# Exploring an antibody Fv against a Frankiaceae NUDIX domain-containing protein

The target, a NUDIX domain-containing protein from Frankiaceae (residues unprefixed): MFLLRWPASEARWVLELVRRPGEARWTLPGGHVKPDENPAQAVLRTVREETGYSAVLVAPPHQVPVPAGFGIGRQKAIQVPWWIVQEPVAGDRQPGPHIHVDYLYVGLIDVGCPVTRTGPRPVFRWVGVDDLPGLDLLDGTRLLATDILDRAAAGHLVPRPARSGRRDEPDPGRRPASRP

The starting Fv (heavy chain H: and light chain L:, each numbered sequentially): VH: QVQLTESGPGLVAPSQSLSITCTVSGFSLTDYHVHWVRQPPGKGLEWLVVIEDDGNTHYNSALKSRLSISKDNSKSQVFLKMNSLQTDDTAMYYCARDHPQFYWGQGTTLTVSS VL: DIELTQSPATLSVTPGDSVSLSCRASQSIQIPLHWYQQKSHESPRLLIKYYTVLDSGIPSRFSGSGSGTDFTLSINSVETEDFGMYFCQQAADVPITFGGGTKLEIK

Computed backbone of the complex, before any changes:
């Protein structure tokens, strides 16, 4: 997830990057989709588990609206990611389909959850568009992060309300430490 | 459960100083910003000050000469001090956690009267 | 400083009416504009975050819209529990500022 924040004292958009234990490269917060969840659920859960933040998903530009009346039955529309990217498994010489499919979402920071961890902790950094050239990032991630931060600065992000609006989700009580 | 609880003297004479404490639970002051906001009786909300997670502060410029904010992260307490109180400082005083909307305390009433 | 101007100052309605409350900013606000309800002698309650997103447990009769400098809170079919004060808040720049409020009252 490209997790966005607008700190009022800085008056600019920033996004959170993570550097996991034993890794030199900065990456996006997130994780794997479980068998019984969709990609939107997975990204919200994994970002909350890793960062302690909940998020409000931002719809991609020109998302096709769901027609009125859809979702009265058993089917339910889920939030579309901004991008779906494919990456081959590096270092594996096996002649088999080892493909990682990443569902890339954009979200606005929300109330954090209490998270207790006993193992090695990731390092987090909030970065603005001007910080991106100086970071150890994949070129594709840098390009997409730059595009999103530029769109945010131009006022082109539109938050979209949750379709279901249920209250039975736990209310997060804590977020990770803020970072300069 | 996130909670913010304000405690203060309730009644203070003019020209005296005020000290109000915000005691927080359910989150760490090293992770969140805390704001003070006041509301005079029957009037709107006036933002006073923020203390950020790293200890940086930003003040309402109209009141900056009379305000100071500090915190004790280990005690989960934020302190507001206001000098040279006048009767128009009579208000409900709230502390609020910032992210990206306010979680409000219940407030504490300050009356400035002789 | 970013000023927020709310209109109307007072809205007198009958339960079941639909209403819209306006919040206008003196400067463009990116996304951090929020709406609060405040009932008499209570602390403010978050209704809408990021000008469109309902907070958990807020009834679906509430909605938010707008962009840039013009934001709207709508209540479809007002219920008796909805009467009170409504404030918009900007968190786009310091100082944090609030609108003067709209009082929703029974006609």
């Amino acid at each position: 997830m490209f997790l966005l924040r607008w700190p009022a004292s800085e008056a600019r958009w920033v996004l959170e990057l993570v550097r996991r234990p034993g890794e030199a490269r900065w990456t996006l917060p997130g994780g794997h989709v479980k068998p019984d969840e969709n990609p939107a659920q997975a990204v919200l859960r994994t970002v909350r588990e890793e960062t302690g933040y909940s998020a409000v998903l931002v719809a991609p530009p020109h998302q096709v609206p769901v027609p009125a009346g859809f979702g009265i039955g058993r089917q339910k529309a889920i939030q579309v990611p901004w991008w779906i990217v494919q990456e081959p498994v590096a270092g594996d010489r096996q002649p088999g389909p080892h493909i990682h499919v990443d569902y890339l979402y954009v979200g606005l920071i929300d109330v954090g959850c209490p998270v207790t961890r006993t193992g090695p902790r990731p390092v987090f950094r909030w970065v603005g568009v001007d910080d991106l050239p100086g970071l150890d990032l994949l070129d594709g991630t840098r390009l997409l992060a730059t595009d999103i931060l530029d769109r945010a600065a131009a006022g082109h992000l539109v938050p979209r309300p949750a379709r279901s609006g249920r209250r039975d989700e736990p209310d997060p009580g804590r977020r990770p430490a803020s970072r300069p | 459960q996130v909670q913010l609880t304000e405690s203060g003297p309730g009644l203070v004479a003019p020209s005296q100083s005020l000290s109000i404490t915000c005691t927080v639970s359910g989150f760490s002051l090293t992770d969140y910003h805390v704001h003070w906001v006041r509301q005079p009786p029957g009037k709107g909300l006036e933002w006073l000050v923020v203390i950020e997670d790293d200890g940086n502060t930003h003040y309402n410029s109209a009141l900056k000469s009379r305000l100071s904010i500090s915190k004790d992260n280990s005690k989960s307490q934020v302190f507001l001090k206001m000098n040279s109180l006048q009767t128009d400082d009579t208000a409900m005083y709230y502390c609020a956690r910032d992210h990206p909307q306010f979680y409000w305390g219940q407030g504490t009433t300050l009356t400035v009267s002789s | 400083d970013i000023e927020l101007t709310q209109s109307p100052a007072t809205l007198s309605v009958t339960p079941g009416d639909s209403v819209s409350l306006s919040c206008r900013a003196s400067q463009s606000i990116q996304i951090p504009l929020h709406w609060y309800q405040q009932k008499s002698h209570e602390s403010p309650r978050l209704l809408i975050k990021y000008y469109t997103v309902l907070d958990s447990g807020i009834p679906s009769r509430f909605s938010g819209s707008g962009s840039g400098t013009d934001f709207t809170l709508s209540i479809n079919s007002v219920e008796t529990e909805d009467f009170g004060m409504y404030f918009c808040q900007q968190a786009a720049d310091v100082p944090i500022t609030f609108g003067g409020g709209t009082k929703l009252e029974i006609k």

All structures and outcomes here are computed rather than measured, so real binding may differ.

## Variant 1

Q: What does H:H99W do in CDR-H3?

A: Predicted binding is reduced. H:His99 lies against Tyr53 and Ile109 and hydrogen-bonds to the Asp110 backbone. Tryptophan may be too bulky here, though the variant cannot be placed reliably on the target.

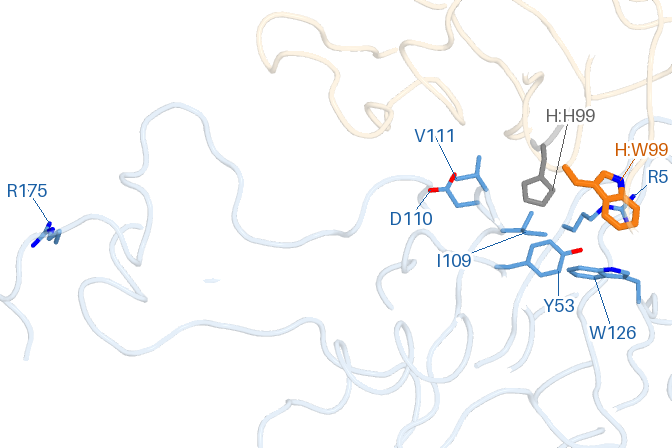
H:H99W near Tyr53, Ile109 and Asp110, with the old side chain gray, the new one orange and target residues blue. Each close-up shows one of several predicted models, with close polar atoms joined by dashes; a bond that most other predictions lack is treated as absent in the text.

## Variant 2

Q: How does H:F27T in CDR-H1 fare?

A: It leaves predicted binding essentially unchanged. H:Phe27 has no consistent target contact, and threonine only grazes Pro114 as the Fv shifts. The starting sequence remains the working design.

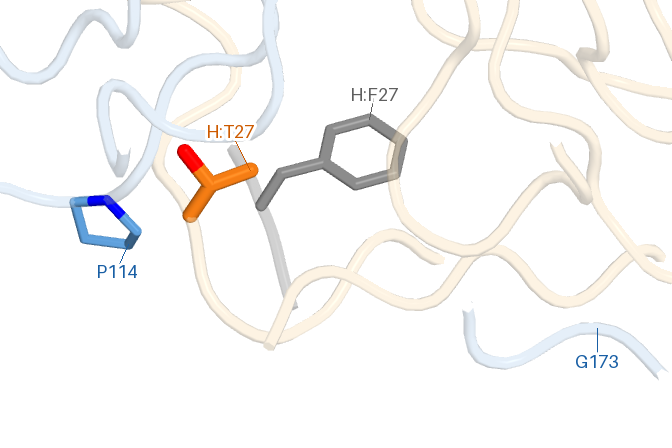
H:F27T with target Pro114 and Gly173.

## Variant 3

Q: What follows from L:Y50F in CDR-L2?

A: Predicted binding is greatly reduced. L:Tyr50 rests against Val56, Leu108 and Pro159 and hydrogen-bonds to the Ile109 backbone. Phenylalanine lacks only the hydroxyl, which suggests that this bond matters, although the new arrangement is uncertain.

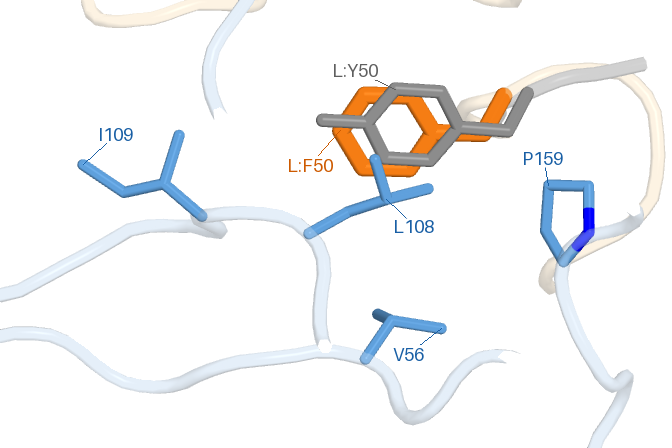
L:Y50F among target Val56, Leu108, Ile109 and Pro159.

## Variant 4

Q: What happens with L:I31F in CDR-L1?

A: The substitution reduces predicted binding. L:Ile31 fits against a hydrophobic patch of Trp13, Leu157 and Pro159. No dependable structure emerges with phenylalanine, whose rigid ring may fit less well than a branched aliphatic chain.

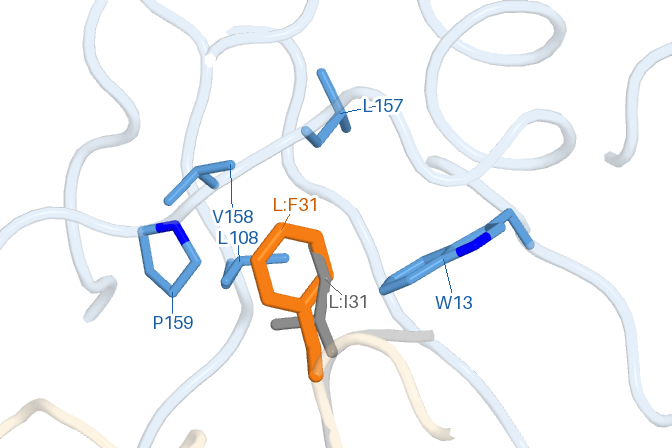
L:I31F beside target Trp13, Leu157 and Pro159.

## Variant 5

Q: What is the effect of L:S56G in CDR-L2?

A: Predicted binding stays about the same, and serine is retained. L:Ser56 has no stable partner, while glycine just brushes Glu169. The Fv moves, and L:Gln30 loses its contact with Trp6 and its hydrogen bond to Trp13, apparently at little net cost.

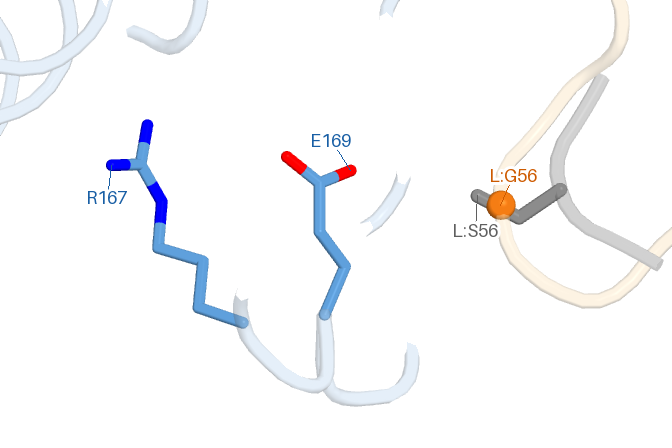
L:S56G with target Arg167 and Glu169.

## Variant 6

Q: How do H:D53N in CDR-H2 and L:V94T in CDR-L3 fare together?

A: Together they reduce predicted binding. H:Asp53 makes no lasting contact, whereas L:Val94 sits against Ala8 and Ser9. A polar threonine might weaken that packing, but the new contacts are unclear and neither substitution is tested alone.

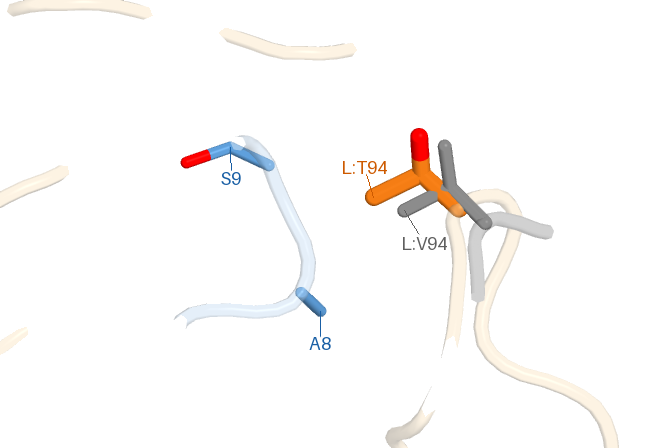
L:V94T beside target Ala8 and Ser9.

## Variant 7

Q: What does H:E52D do in CDR-H2?

A: Predicted binding is sharply reduced. H:Glu52 hydrogen-bonds to Ser9. Aspartate keeps the charge but is a methylene shorter, so it may fail to reach; the modelled complex is too uncertain to confirm this.

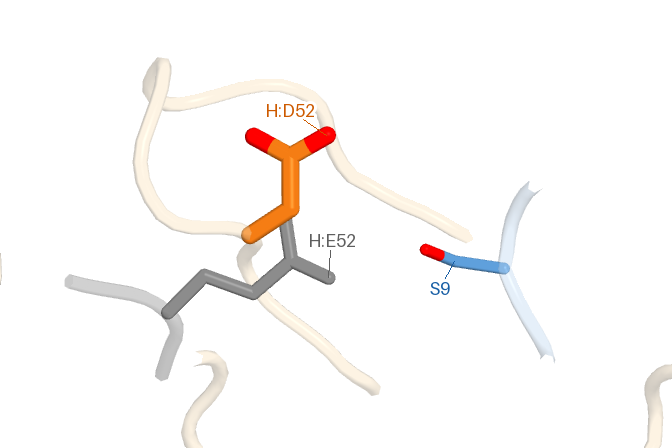
H:E52D with target Ser9.

## Variant 8

Q: What comes of L:A91W in CDR-L3?

A: The result is reduced predicted binding. L:Ala91 lightly touches Trp6 and Ala8. The variant has no trustworthy placement, perhaps because a large indole ring crowds this part of the interface.

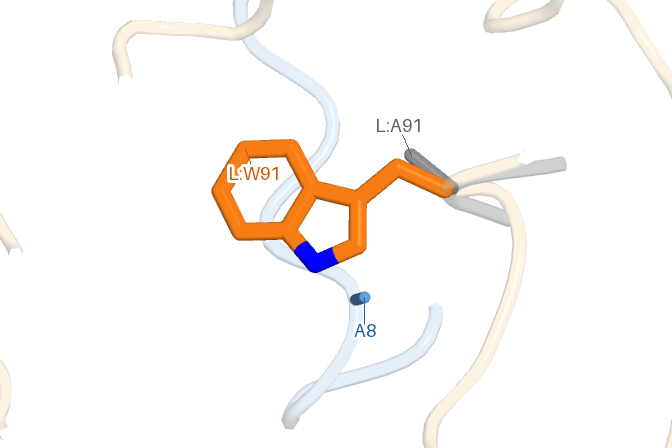
L:A91W near target Ala8.

## Variant 9

Q: What happens when H:D53F in CDR-H2 accompanies H:Y103S in CDR-H3?

A: Predicted binding is greatly reduced. Neither original residue consistently touches the target, and the variant's binding geometry is unresolved, so the contacts do not explain the loss.

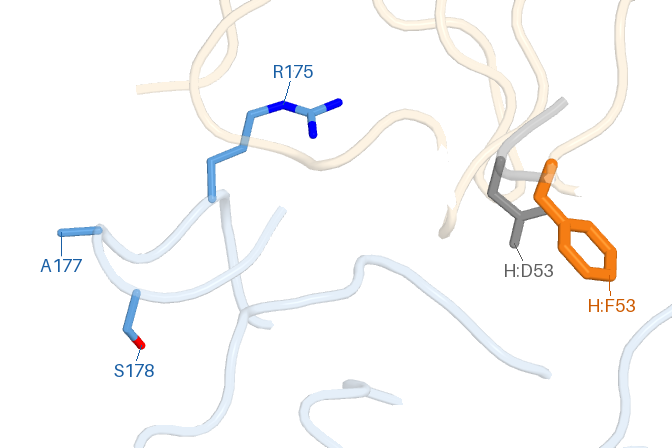
H:D53F with target Arg175, Ala177 and Ser178.

## Variant 10

Q: What do L:T52W and L:V53N do in CDR-L2?

A: They leave predicted binding roughly unchanged. The L:Thr52 hydrogen bond to the Pro159 backbone gives way to tryptophan packing against Leu108 and Pro159, while L:Asn53 meets Val56 as valine did. The Fv shifts, and L:Ile31 and L:Tyr50 lose Pro159. Gains and losses may cancel, and the pair is set aside.

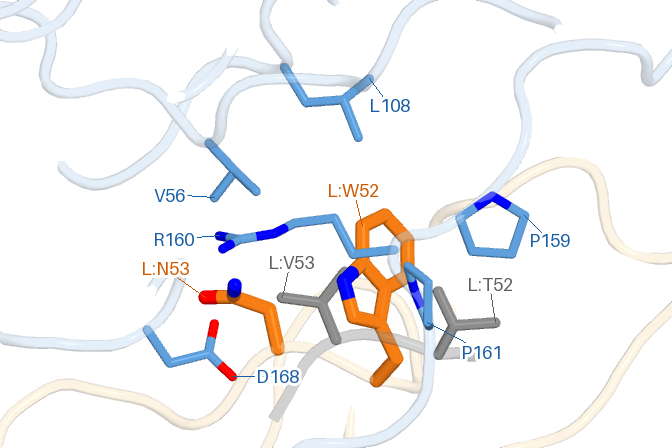
L:T52W and L:V53N near target Val56, Leu108 and Pro159.

## Variant 11

Q: How does the framework substitution L:K49R fare?

A: Predicted binding is reduced. L:Lys49 lies against Asp110 and forms a salt bridge with it. Arginine's contacts cannot be established, but since it is also positive, side-chain shape probably matters alongside charge.

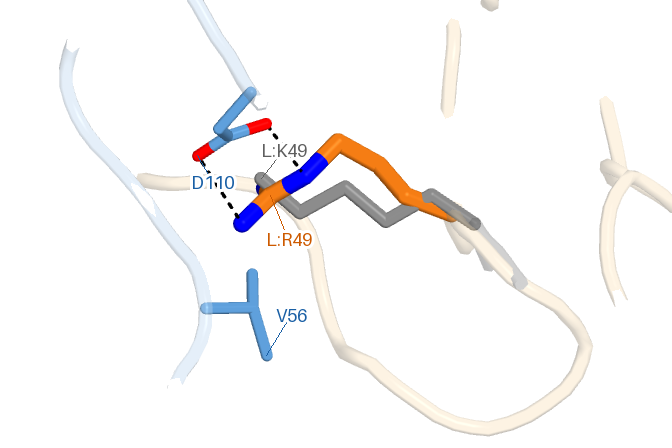
L:K49R with target Val56 and Asp110.

## Variant 12

Q: What follows from L:A92F in CDR-L3?

A: Predicted binding is improved, and this becomes the working design. L:Phe92 keeps alanine's backbone hydrogen bond to Trp6 and adds packing against it, an aromatic pairing that plausibly explains the gain. As the Fv adjusts, L:Thr52 settles against Pro159 and L:Gln30 loses contact with Trp6.

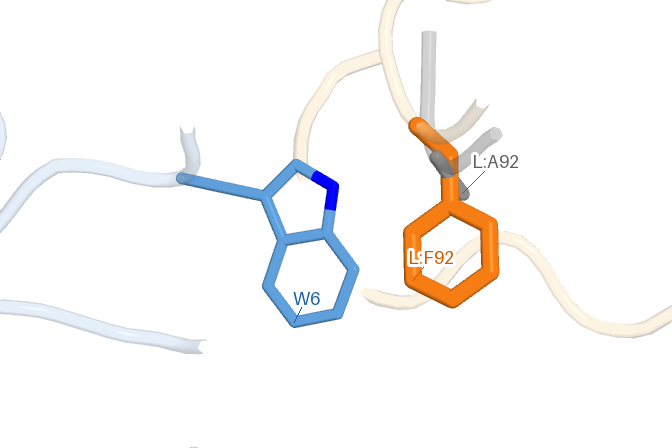
L:A92F beside target Trp6.

## Variant 13

Q: What happens with H:H33Y in CDR-H1 plus H:P100A in CDR-H3?

A: The pair improves predicted binding, and both join the working design. H:His33 only grazes Arg5 at this stage; tyrosine also brushes Pro7, Ser9 and Glu10. H:Ala100 keeps proline's contacts with Ile109 and Asp110 and adds Val111.

In the shifted complex, H:His99 trades its Tyr53 packing for packing and a hydrogen bond with Arg5, while H:Tyr32 loses its bond to the Gly112 backbone. Removing proline may let the loop relax, but neither substitution can be credited alone.

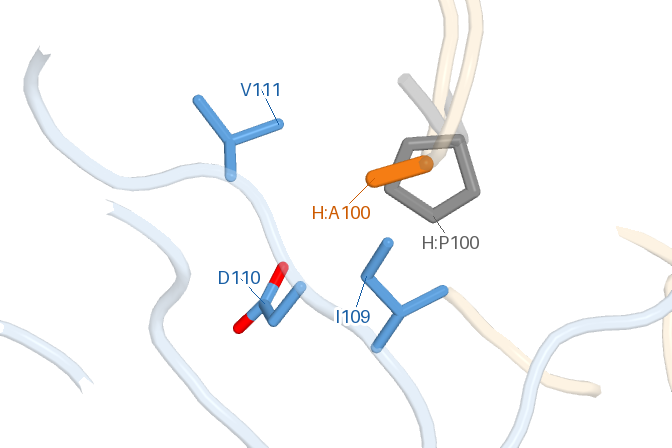
H:P100A with target Ile109, Asp110 and Val111.

## Variant 14

Q: What is the effect of L:L54K in CDR-L2?

A: Predicted binding is little changed, so leucine stays. L:Leu54 touches Ala162, whereas lysine finds no regular partner; elsewhere, H:His99 regains Tyr53. The Ala162 contact seems dispensable.

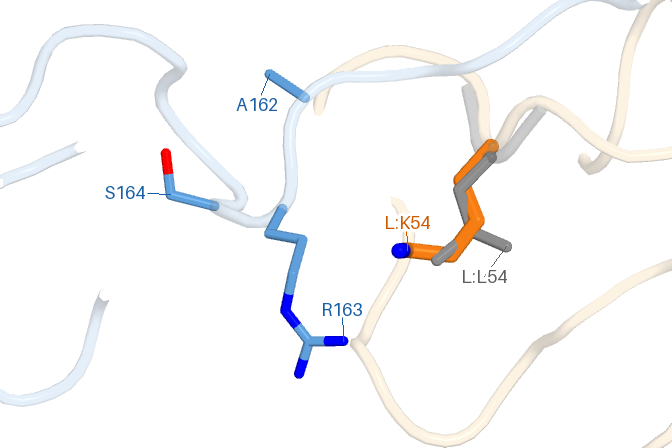
L:L54K near target Ala162, Arg163 and Ser164.

## Variant 15

Q: What does L:P32L do in CDR-L1?

A: It improves predicted binding and enters the working design. L:Pro32 contacts Trp6, while leucine reaches both Trp6 and Trp13, probably burying more hydrophobic surface. H:His99 regains its Tyr53 packing, although L:Gln30 loses a hydrogen bond to the Ala153 backbone and L:Ile31 parts from Leu157.

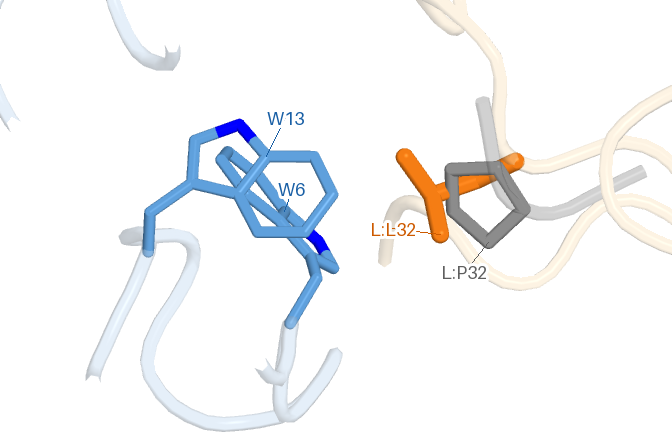
L:P32L beside target Trp6 and Trp13.

## Variant 16

Q: How do H:H99N in CDR-H3 and L:V94I in CDR-L3 fare?

A: Predicted binding is effectively unchanged, and neither is kept. H:His99 both packs and hydrogen-bonds with Arg5 and Tyr53; asparagine instead meets Ile109 as the Fv repositions. L:Ile94 retains valine's contacts with Ala8 and Ser9. The histidine's contacts may be replaceable, unless isoleucine masks their loss.

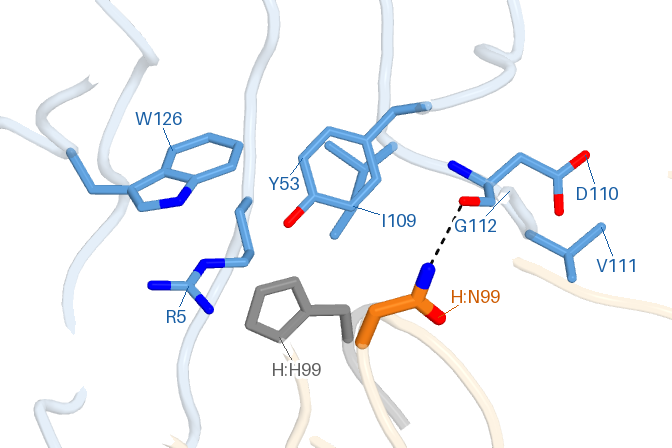
H:H99N among target Arg5, Tyr53 and Ile109.

## Variant 17

Q: What comes of H:D98E in CDR-H3 with L:A91T in CDR-L3?

A: Predicted binding holds about level, and the working design stands. H:Asp98 has no steady partner, while the longer glutamate forms a salt bridge with Arg5. L:Thr91 skims Trp6 and Ala8, as alanine does. The contacts do not explain why the new bridge brings no net gain.

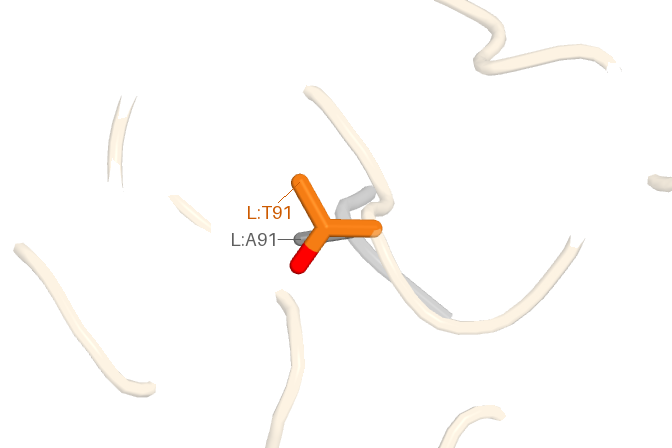
L:A91T, with no target residue near enough to show.

## The final design and what the target wants

The best design combines H:H33Y, H:P100A, L:P32L and L:A92F. Its predicted binding is greatly improved over the start, and its interface is modelled with confidence.

Final sequence: VH: QVQLTESGPGLVAPSQSLSITCTVSGFSLTDYYVHWVRQPPGKGLEWLVVIEDDGNTHYNSALKSRLSISKDNSKSQVFLKMNSLQTDDTAMYYCARDHAQFYWGQGTTLTVSS VL: DIELTQSPATLSVTPGDSVSLSCRASQSIQILLHWYQQKSHESPRLLIKYYTVLDSGIPSRFSGSGSGTDFTLSINSVETEDFGMYFCQQAFDVPITFGGGTKLEIK

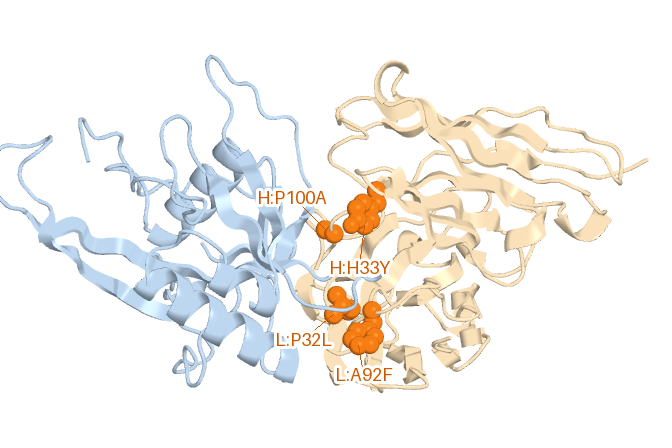
The final complex, with the target pale blue, the binder pale orange and substituted side chains as orange spheres.

The predictions favor hydrophobic cover for Trp6 and Trp13, supplied by aliphatic L:Ile31 and L:Leu32 and aromatic L:Phe92. They also favor precisely matched polar groups: the L:Tyr50 hydroxyl for the Ile109 backbone, L:Lys49 for Asp110, and the full reach of H:Glu52 for Ser9.

H:Tyr33, which hydrogen-bonds to Arg5 in the final complex, is favored jointly with small H:Ala100 against Ile109 and Asp110. A medium-sized polar residue appears to suit H:99, and a branched hydrophobic one L:94, though both readings rest partly on paired substitutions.

The predictions argue against tryptophan at H:99 or L:91 and phenylalanine at L:31. They also warn against the seemingly conservative L:Y50F, H:E52D and L:K49R: at these positions, keeping the ring or the charge is not enough.